The starting design was a nanobody modelled against a DUF4258 domain-containing protein from Polaribacter.

Target sequence: MLIKRIGYYLVGLSIGSVAVYFFWQKKDASFDYGMDARTLKTIRIRKRLFSEEAKIAMEKYNIDTLKISTILYTGDVDFGKGNPRQKPCAEYYVTGKKELENVNLIIKRCDSTATIEKVIVD

Starting nanobody: QVQLVESGGGLVQSGDSLRLSCTASGRSIIDFLMGWYRQAPGKRRELVADIPDPDNTKYADSVKGRFTISRDNTKDTVYLQMNSLKPEDTAVYYCNALLFESTAEYWGKGTQVTVSS

Computed backbone of the complex, before any changes:
Amino acid sequence: MLIKRIGYYLVGLSIGSVAVYFFWQKKDASFDYGMDARTLKTIRIRKRLFSEEAKIAMEKYNIDTLKISTILYTGDVDFGKGNPRQKPCAEYYVTGKKELENVNLIIKRCDSTATIEKVIVD
Amino acid sequence: QVQLVESGGGLVQSGDSLRLSCTASGRSIIDFLMGWYRQAPGKRRELVADIPDPDNTKYADSVKGRFTISRDNTKDTVYLQMNSLKPEDTAVYYCNALLFESTAEYWGKGTQVTVSS
């Protein structure tokens, strides 16, 4: 009686663990494989700083930090316009989507910080 | 641990073509900005071609129109097709992988390309 109940729980945990493992593998393969998404994640996890030029543009065009965060979650990275091999800090060019498609960011990613250097509104 | 193994170098004549290959092991090349560098004797190592993704290729001015970089993510391999080779292209060619999550770089041991006149 008790052994059968424990057996059902262990089977359920095993099935659940296998399902979670497959979901994480599939999710990692489909969500994180885009170089854009992975690059944006490296920017998001760093301490976020804003240059004075970026702050001025954000105020002028009414681009708040929420809009910046939205671009860093859903945007596109144009590796051709950036300089990802720049040292000591890589440079990335990021374009927003949808309502933010006219907003472009130039971002300097260092070891521990990510600085929004420019906000460019087309 | 990531290892890069280059192949396809050799001795050729001016005007010939060569195809270099770089195969990665230990980690998929989708995690890296991949590129080819070369170093001629007595000169600094220079970037020859860069391919962070299939749509974004960059080339040194000296090789534009002659060299083509490509990648096959399913084989974890990057290629450098070198056409119309010149004696000035003589160098050791190095595969480079830059981890875009950090500043970590990995280099192959290099493959010699020698172009005789």

Every structure and outcome here reflects a prediction model's judgment, not an experiment. Residues are numbered sequentially along each chain, without an antibody numbering scheme.

The nanobody gathered around R85, in a target loop, forming a salt bridge through D50, hydrogen bonds through Y37, N96 and the L33 backbone, and a packing contact through L98. Its D31 paired with R38 on a target helix, and its E105 with target K87. CDR2 lay along target F79 and G80, while F100 in CDR3 rested on target M35.

## Mutant 1: F100E

The CDR3 swap F100E left the ranking about level, and the baseline stayed. Phenylalanine had touched target M35 and bonded to R109 through its backbone. Glutamate instead hydrogen-bonded to target Y92 and formed a salt bridge with R109, perhaps an even trade of nonpolar for polar contact.

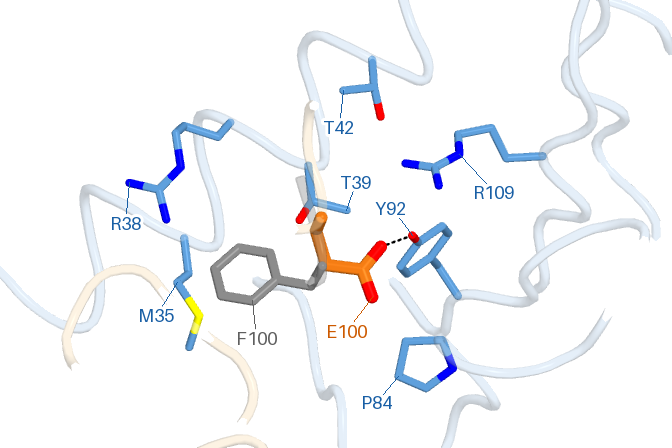
F100E, with the old side chain gray, the new one orange, and target residues including M35, Y92 and R109 blue. In every panel, a dashed line is a polar contact in that particular model; the discussion ignores those that don't recur across predictions.

## Mutant 2: S102E, E105D

With S102E and E105D in CDR3, the design ranked about the same, and neither was kept. Position 102 still only grazed target R109, and the shorter D105 preserved the salt bridge to target K87.

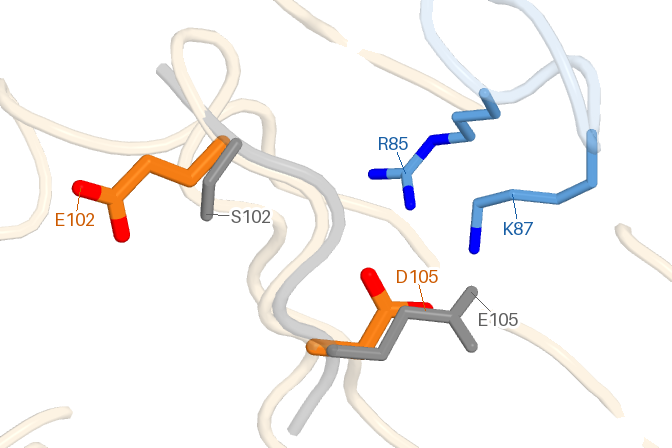
S102E and E105D with target R85 and K87.

## Mutant 3: R27Y, I30V

R27Y and I30V, in CDR1, made no real difference and were dropped. Y27 removed a positive charge near target R38 but found no stable partner, while V30 brushed target F31 and M35. Any relief of repulsion brought no net gain.

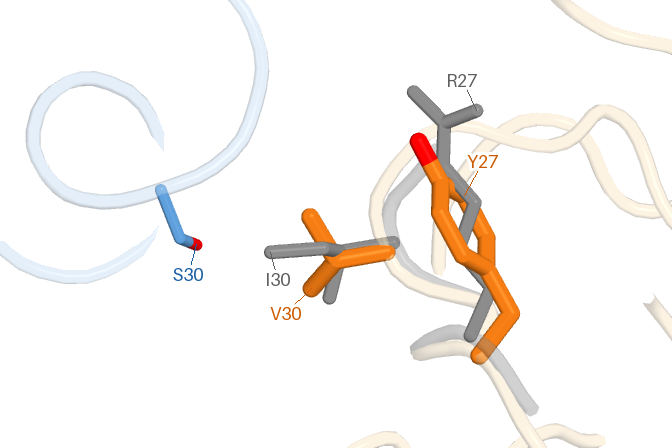
R27Y and I30V near target S30, with the old binder laid onto the new pose.

## Mutant 4: P52A, N56D

The model found the CDR2 pair P52A and N56D about as likely to bind as the baseline, which stood. Alanine kept proline's contact with target F79. D56 bonded to the backbone of target F79 and G80 but approached the acidic D36 and D78, effects that may have cancelled.

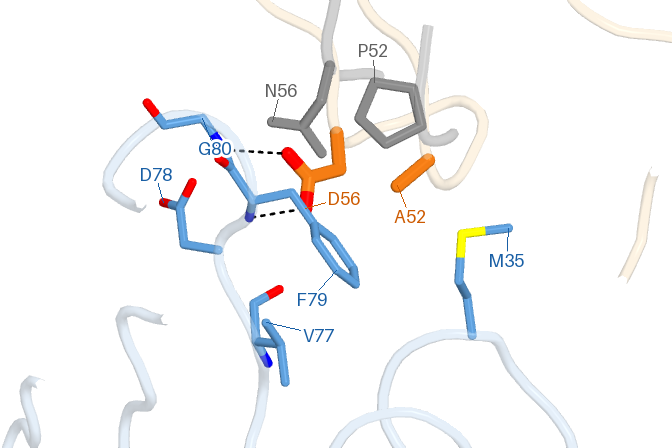
P52A and N56D beside target D78, F79 and G80.

## Mutant 5: F100Y

F100Y ranked better and became the baseline. Tyrosine retained target M35 and also reached F79, while its backbone bond moved from target R109 to Y92. The pose shifted, bringing binder E101 against target R38 and T39 and breaking binder E105's salt bridge. The added hydroxyl may therefore have helped by reseating CDR3.

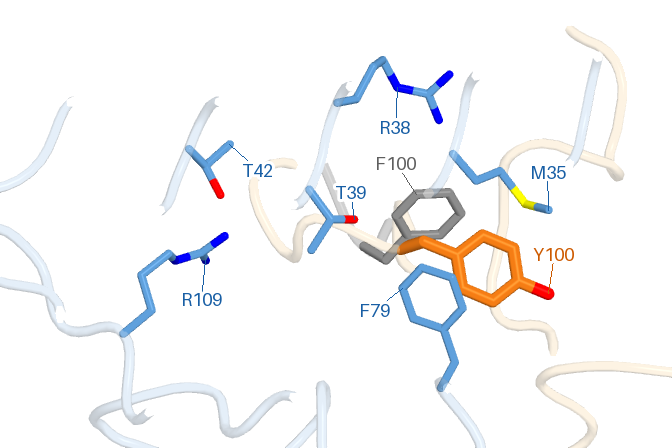
F100Y among target M35, R38, F79 and R109.

## Mutant 6: D31Q, L98Q, Y100W

Combining D31Q in CDR1 with L98Q and Y100W in CDR3 ranked far worse. The model could not place this nanobody reliably. Plausible costs were neutralizing the partner of target R38, putting a polar group where leucine had met R85, and crowding M35 and F79, but none was tested alone.

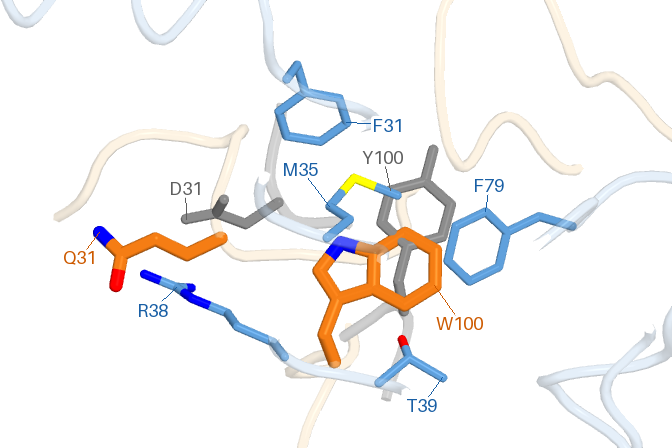
D31Q and Y100W with target M35, R38 and F79.

## Mutant 7: L33Q, D50E

L33Q in CDR1 and D50E in CDR2 made binding far less likely, by the model, and no dependable pose emerged. Binder L33 had lain against target P84 and R85, and D50 had paired with R85. That site may need leucine's nonpolar surface, aspartate's shorter reach, or both.

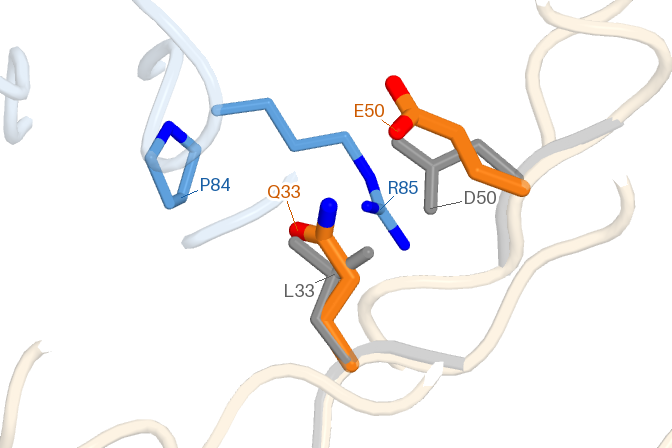
L33Q and D50E laid onto the earlier pose, beside target P84 and R85.

## Mutant 8: Y100I, E101L

The ranking fell sharply with Y100I and E101L in CDR3. In a shifted pose, isoleucine still touched target M35 and F79. Leucine, however, lost glutamate's salt bridge to target R38 and only skimmed the helix. That suggests position 101 mattered, though the swaps were not separated.

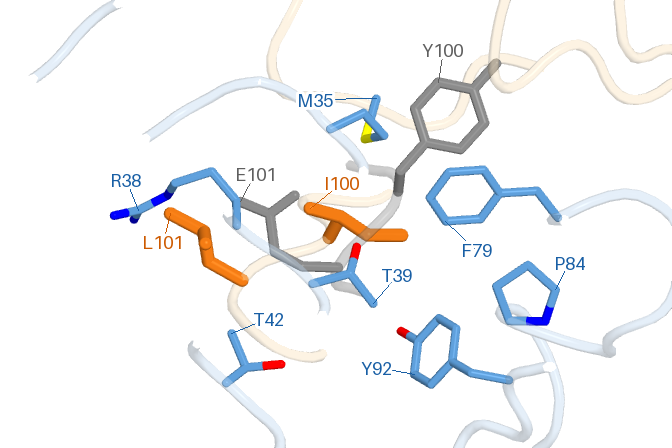
Y100I and E101L with target M35, R38, T42 and F79.

## Mutant 9: G35D, S102F

G35D in CDR1 with S102F in CDR3 ranked far worse, leaving the pose uncertain. Binder G35 had sat at the edge of target R85, where aspartate may not have fitted. Phenylalanine also lacked the hydroxyl of S102, a residue that had bonded to target Y92 and the P84 backbone.

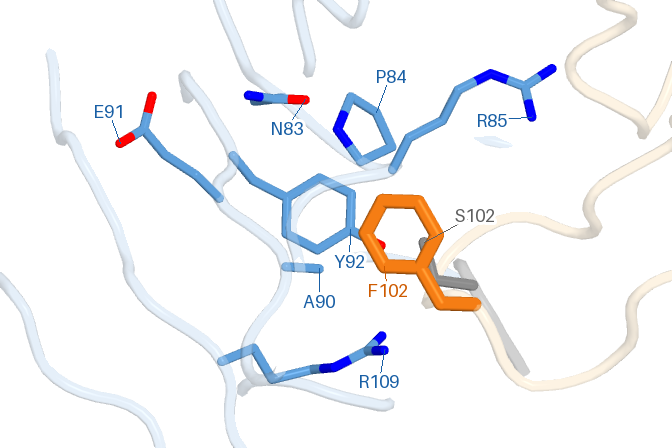
S102F laid onto the earlier pose, near target P84, Y92 and R109.

## Mutant 10: T103D

The single CDR3 swap T103D ranked far worse, so the F100Y design remained the baseline. Threonine had scarcely reached target T42, whereas aspartate formed a salt bridge with target R109. But the pose moved: binder L33 lost its packing against target R85, Y100 its bond to target Y92, and E101 its packing against target R38. Those losses apparently outweighed the gains.

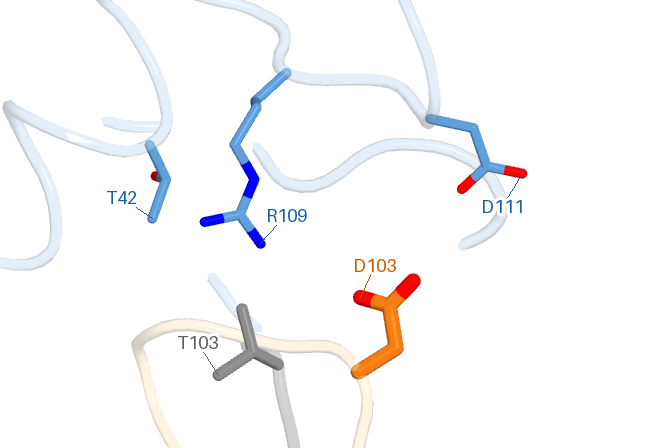
T103D with target T42, R109 and D111.

## Mutant 11: N56D, Y100P

N56D in CDR2 and Y100P in CDR3 improved the ranking, and both were carried forward. Proline kept the contacts with target M35 and F79, and its backbone bonded to R109 as well as Y92. Binder L33 also settled against target M35 and F79, while D56 bonded to the target's G80 backbone despite the nearby D78. Proline may have stiffened CDR3 in a suitable shape, but its share of the gain is unknown.

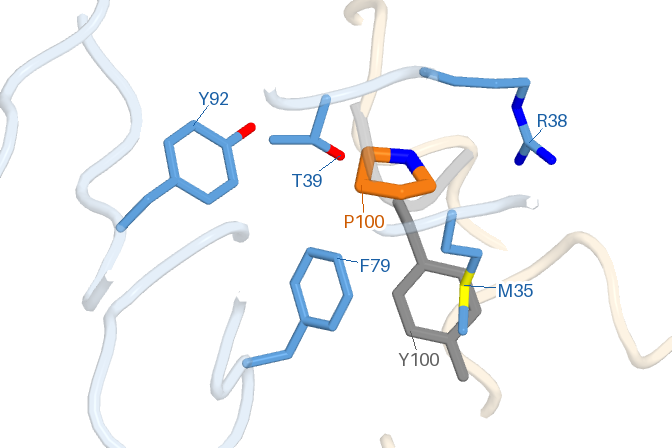
Y100P among target M35, F79 and Y92.

## Mutant 12: P54K, S102T, T103D

P54K in CDR2, with S102T and T103D in CDR3, was more likely to bind, by the model, and became the baseline. Neither K54 nor T102 held a lasting target contact. D103 again paired with target R109, and binder E105 gained a salt bridge to target R85. This time the pose held, so the changed neighbours may have let the loop accommodate aspartate.

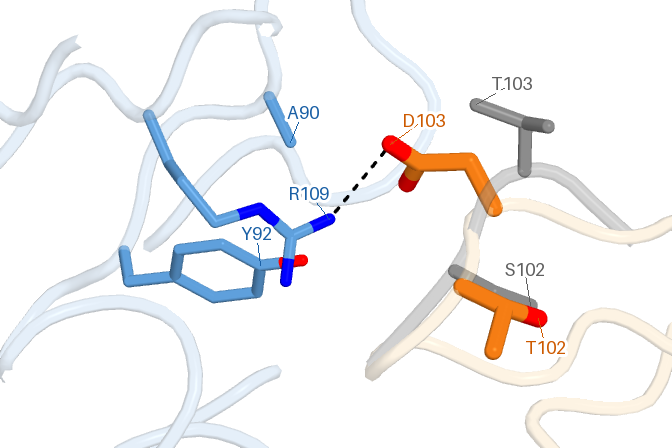
S102T and T103D near target A90, Y92 and R109.

## Mutant 13: L98W, E101W

L98W and E101W, both in CDR3, ranked far below the baseline, with no trustworthy placement. Leucine had fitted against target P84 and R85, and glutamate had paired with target R38. The bulky rings may have crowded the interface, and the second swap also removed a complementary charge.

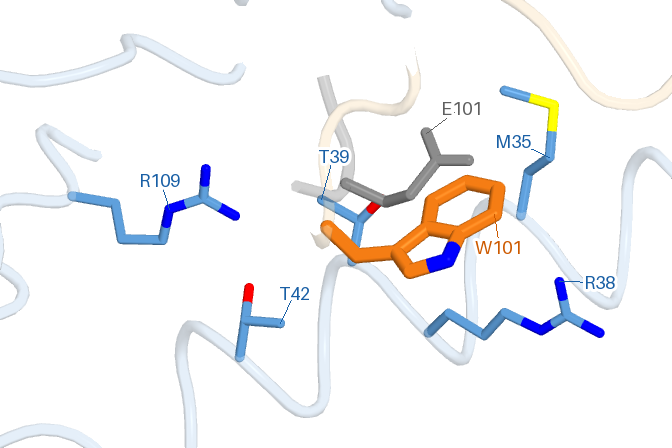
E101W with target R38, T39 and T42.

## Mutant 14: K58T

On its own, K58T in CDR2 ranked worse and was discarded. Lysine had hydrogen-bonded to the backbone of target G80 and G82, whereas threonine only just reached G80. It was probably too short to serve those backbone carbonyls.

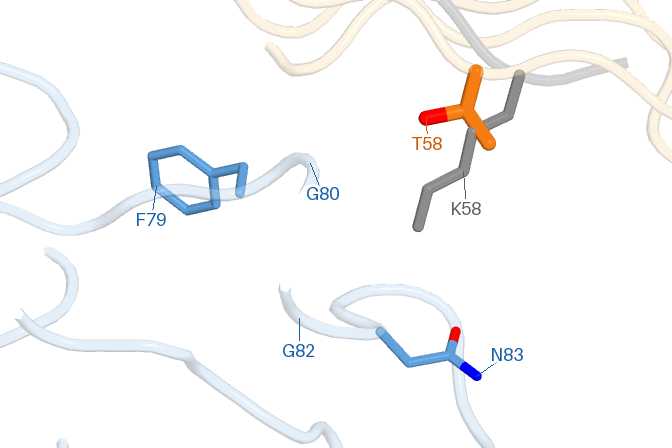
K58T beside target F79, G80, G82 and N83.

## Mutant 15: D56Q, L99G, E101L

Predicted binding became far less likely with D56Q in CDR2 and L99G and E101L in CDR3. Q56 removed a negative charge near target D78 and bonded to the G80 backbone. However, L101 touched target R38 without a salt bridge, and binder P100 lost its hold on target F79 and Y92. Glycine, replacing a leucine that had hardly met the target, may have loosened the loop.

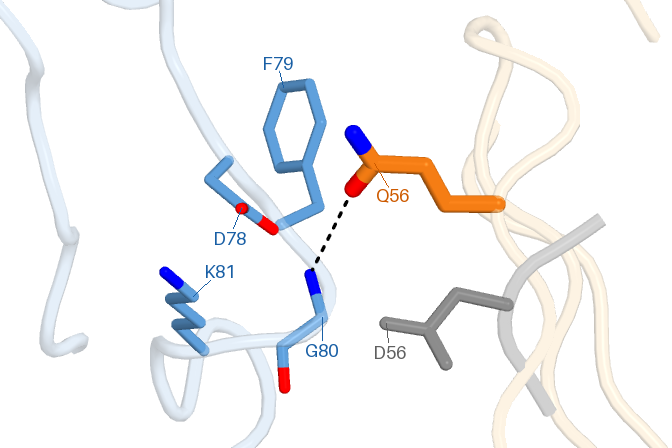
D56Q near target D78, F79 and G80.

## Mutant 16: D53S, D56A, N96G

D53S and D56A in CDR2, together with N96G in CDR3, ranked far worse, and the nanobody took a different pose. Neither aspartate had made a steady favourable contact in the baseline, and their replacements made none. Binder N96 had hydrogen-bonded to target R85, making its loss a plausible but unproven cause.

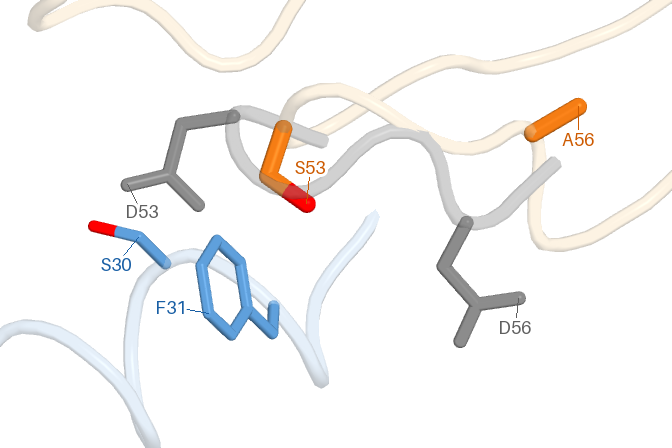
D53S and D56A near target S30 and F31, with the old binder laid onto the new pose.

## The resulting design

The best design was mutant 12, which carried P54K, N56D, F100P, S102T and T103D. It ranked far better than the start, with a confidently predicted interface.

Its sequence: QVQLVESGGGLVQSGDSLRLSCTASGRSIIDFLMGWYRQAPGKRRELVADIPDKDDTKYADSVKGRFTISRDNTKDTVYLQMNSLKPEDTAVYYCNALLPETDAEYWGKGTQVTVSS

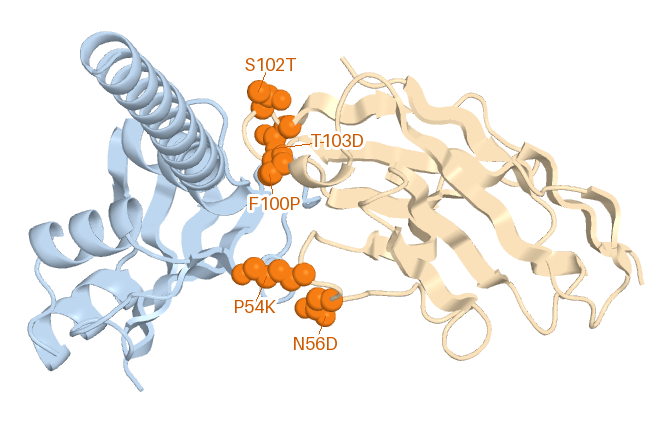
The whole final complex, with the target pale blue, the binder pale orange and side chains that differ from the start as orange spheres.

## What the target wants

The predictions favoured a binder that surrounded target R85, using a short acid at 50, hydrogen-bonding groups at 37 and 96, and leucines at 33 and 98. Acids at binder positions 31 and 101 matched target R38, and one at 105 matched K87. An acid at 103 reached target R109, but was favoured only alongside other changes.

At binder position 100, the preferred designs used tyrosine or proline to cover target M35 and F79 while bonding through the backbone to Y92. At binder position 58, a long lysine suited the target's loop backbone better than threonine.

The predictions argued against uncharged replacements for binder D31 or E101, large aromatics at 98, 101 or 102, and disturbing the residues around target R85, although these warnings all came from combined swaps. They also gave no reward for a new salt bridge that came with a shift away from established contacts.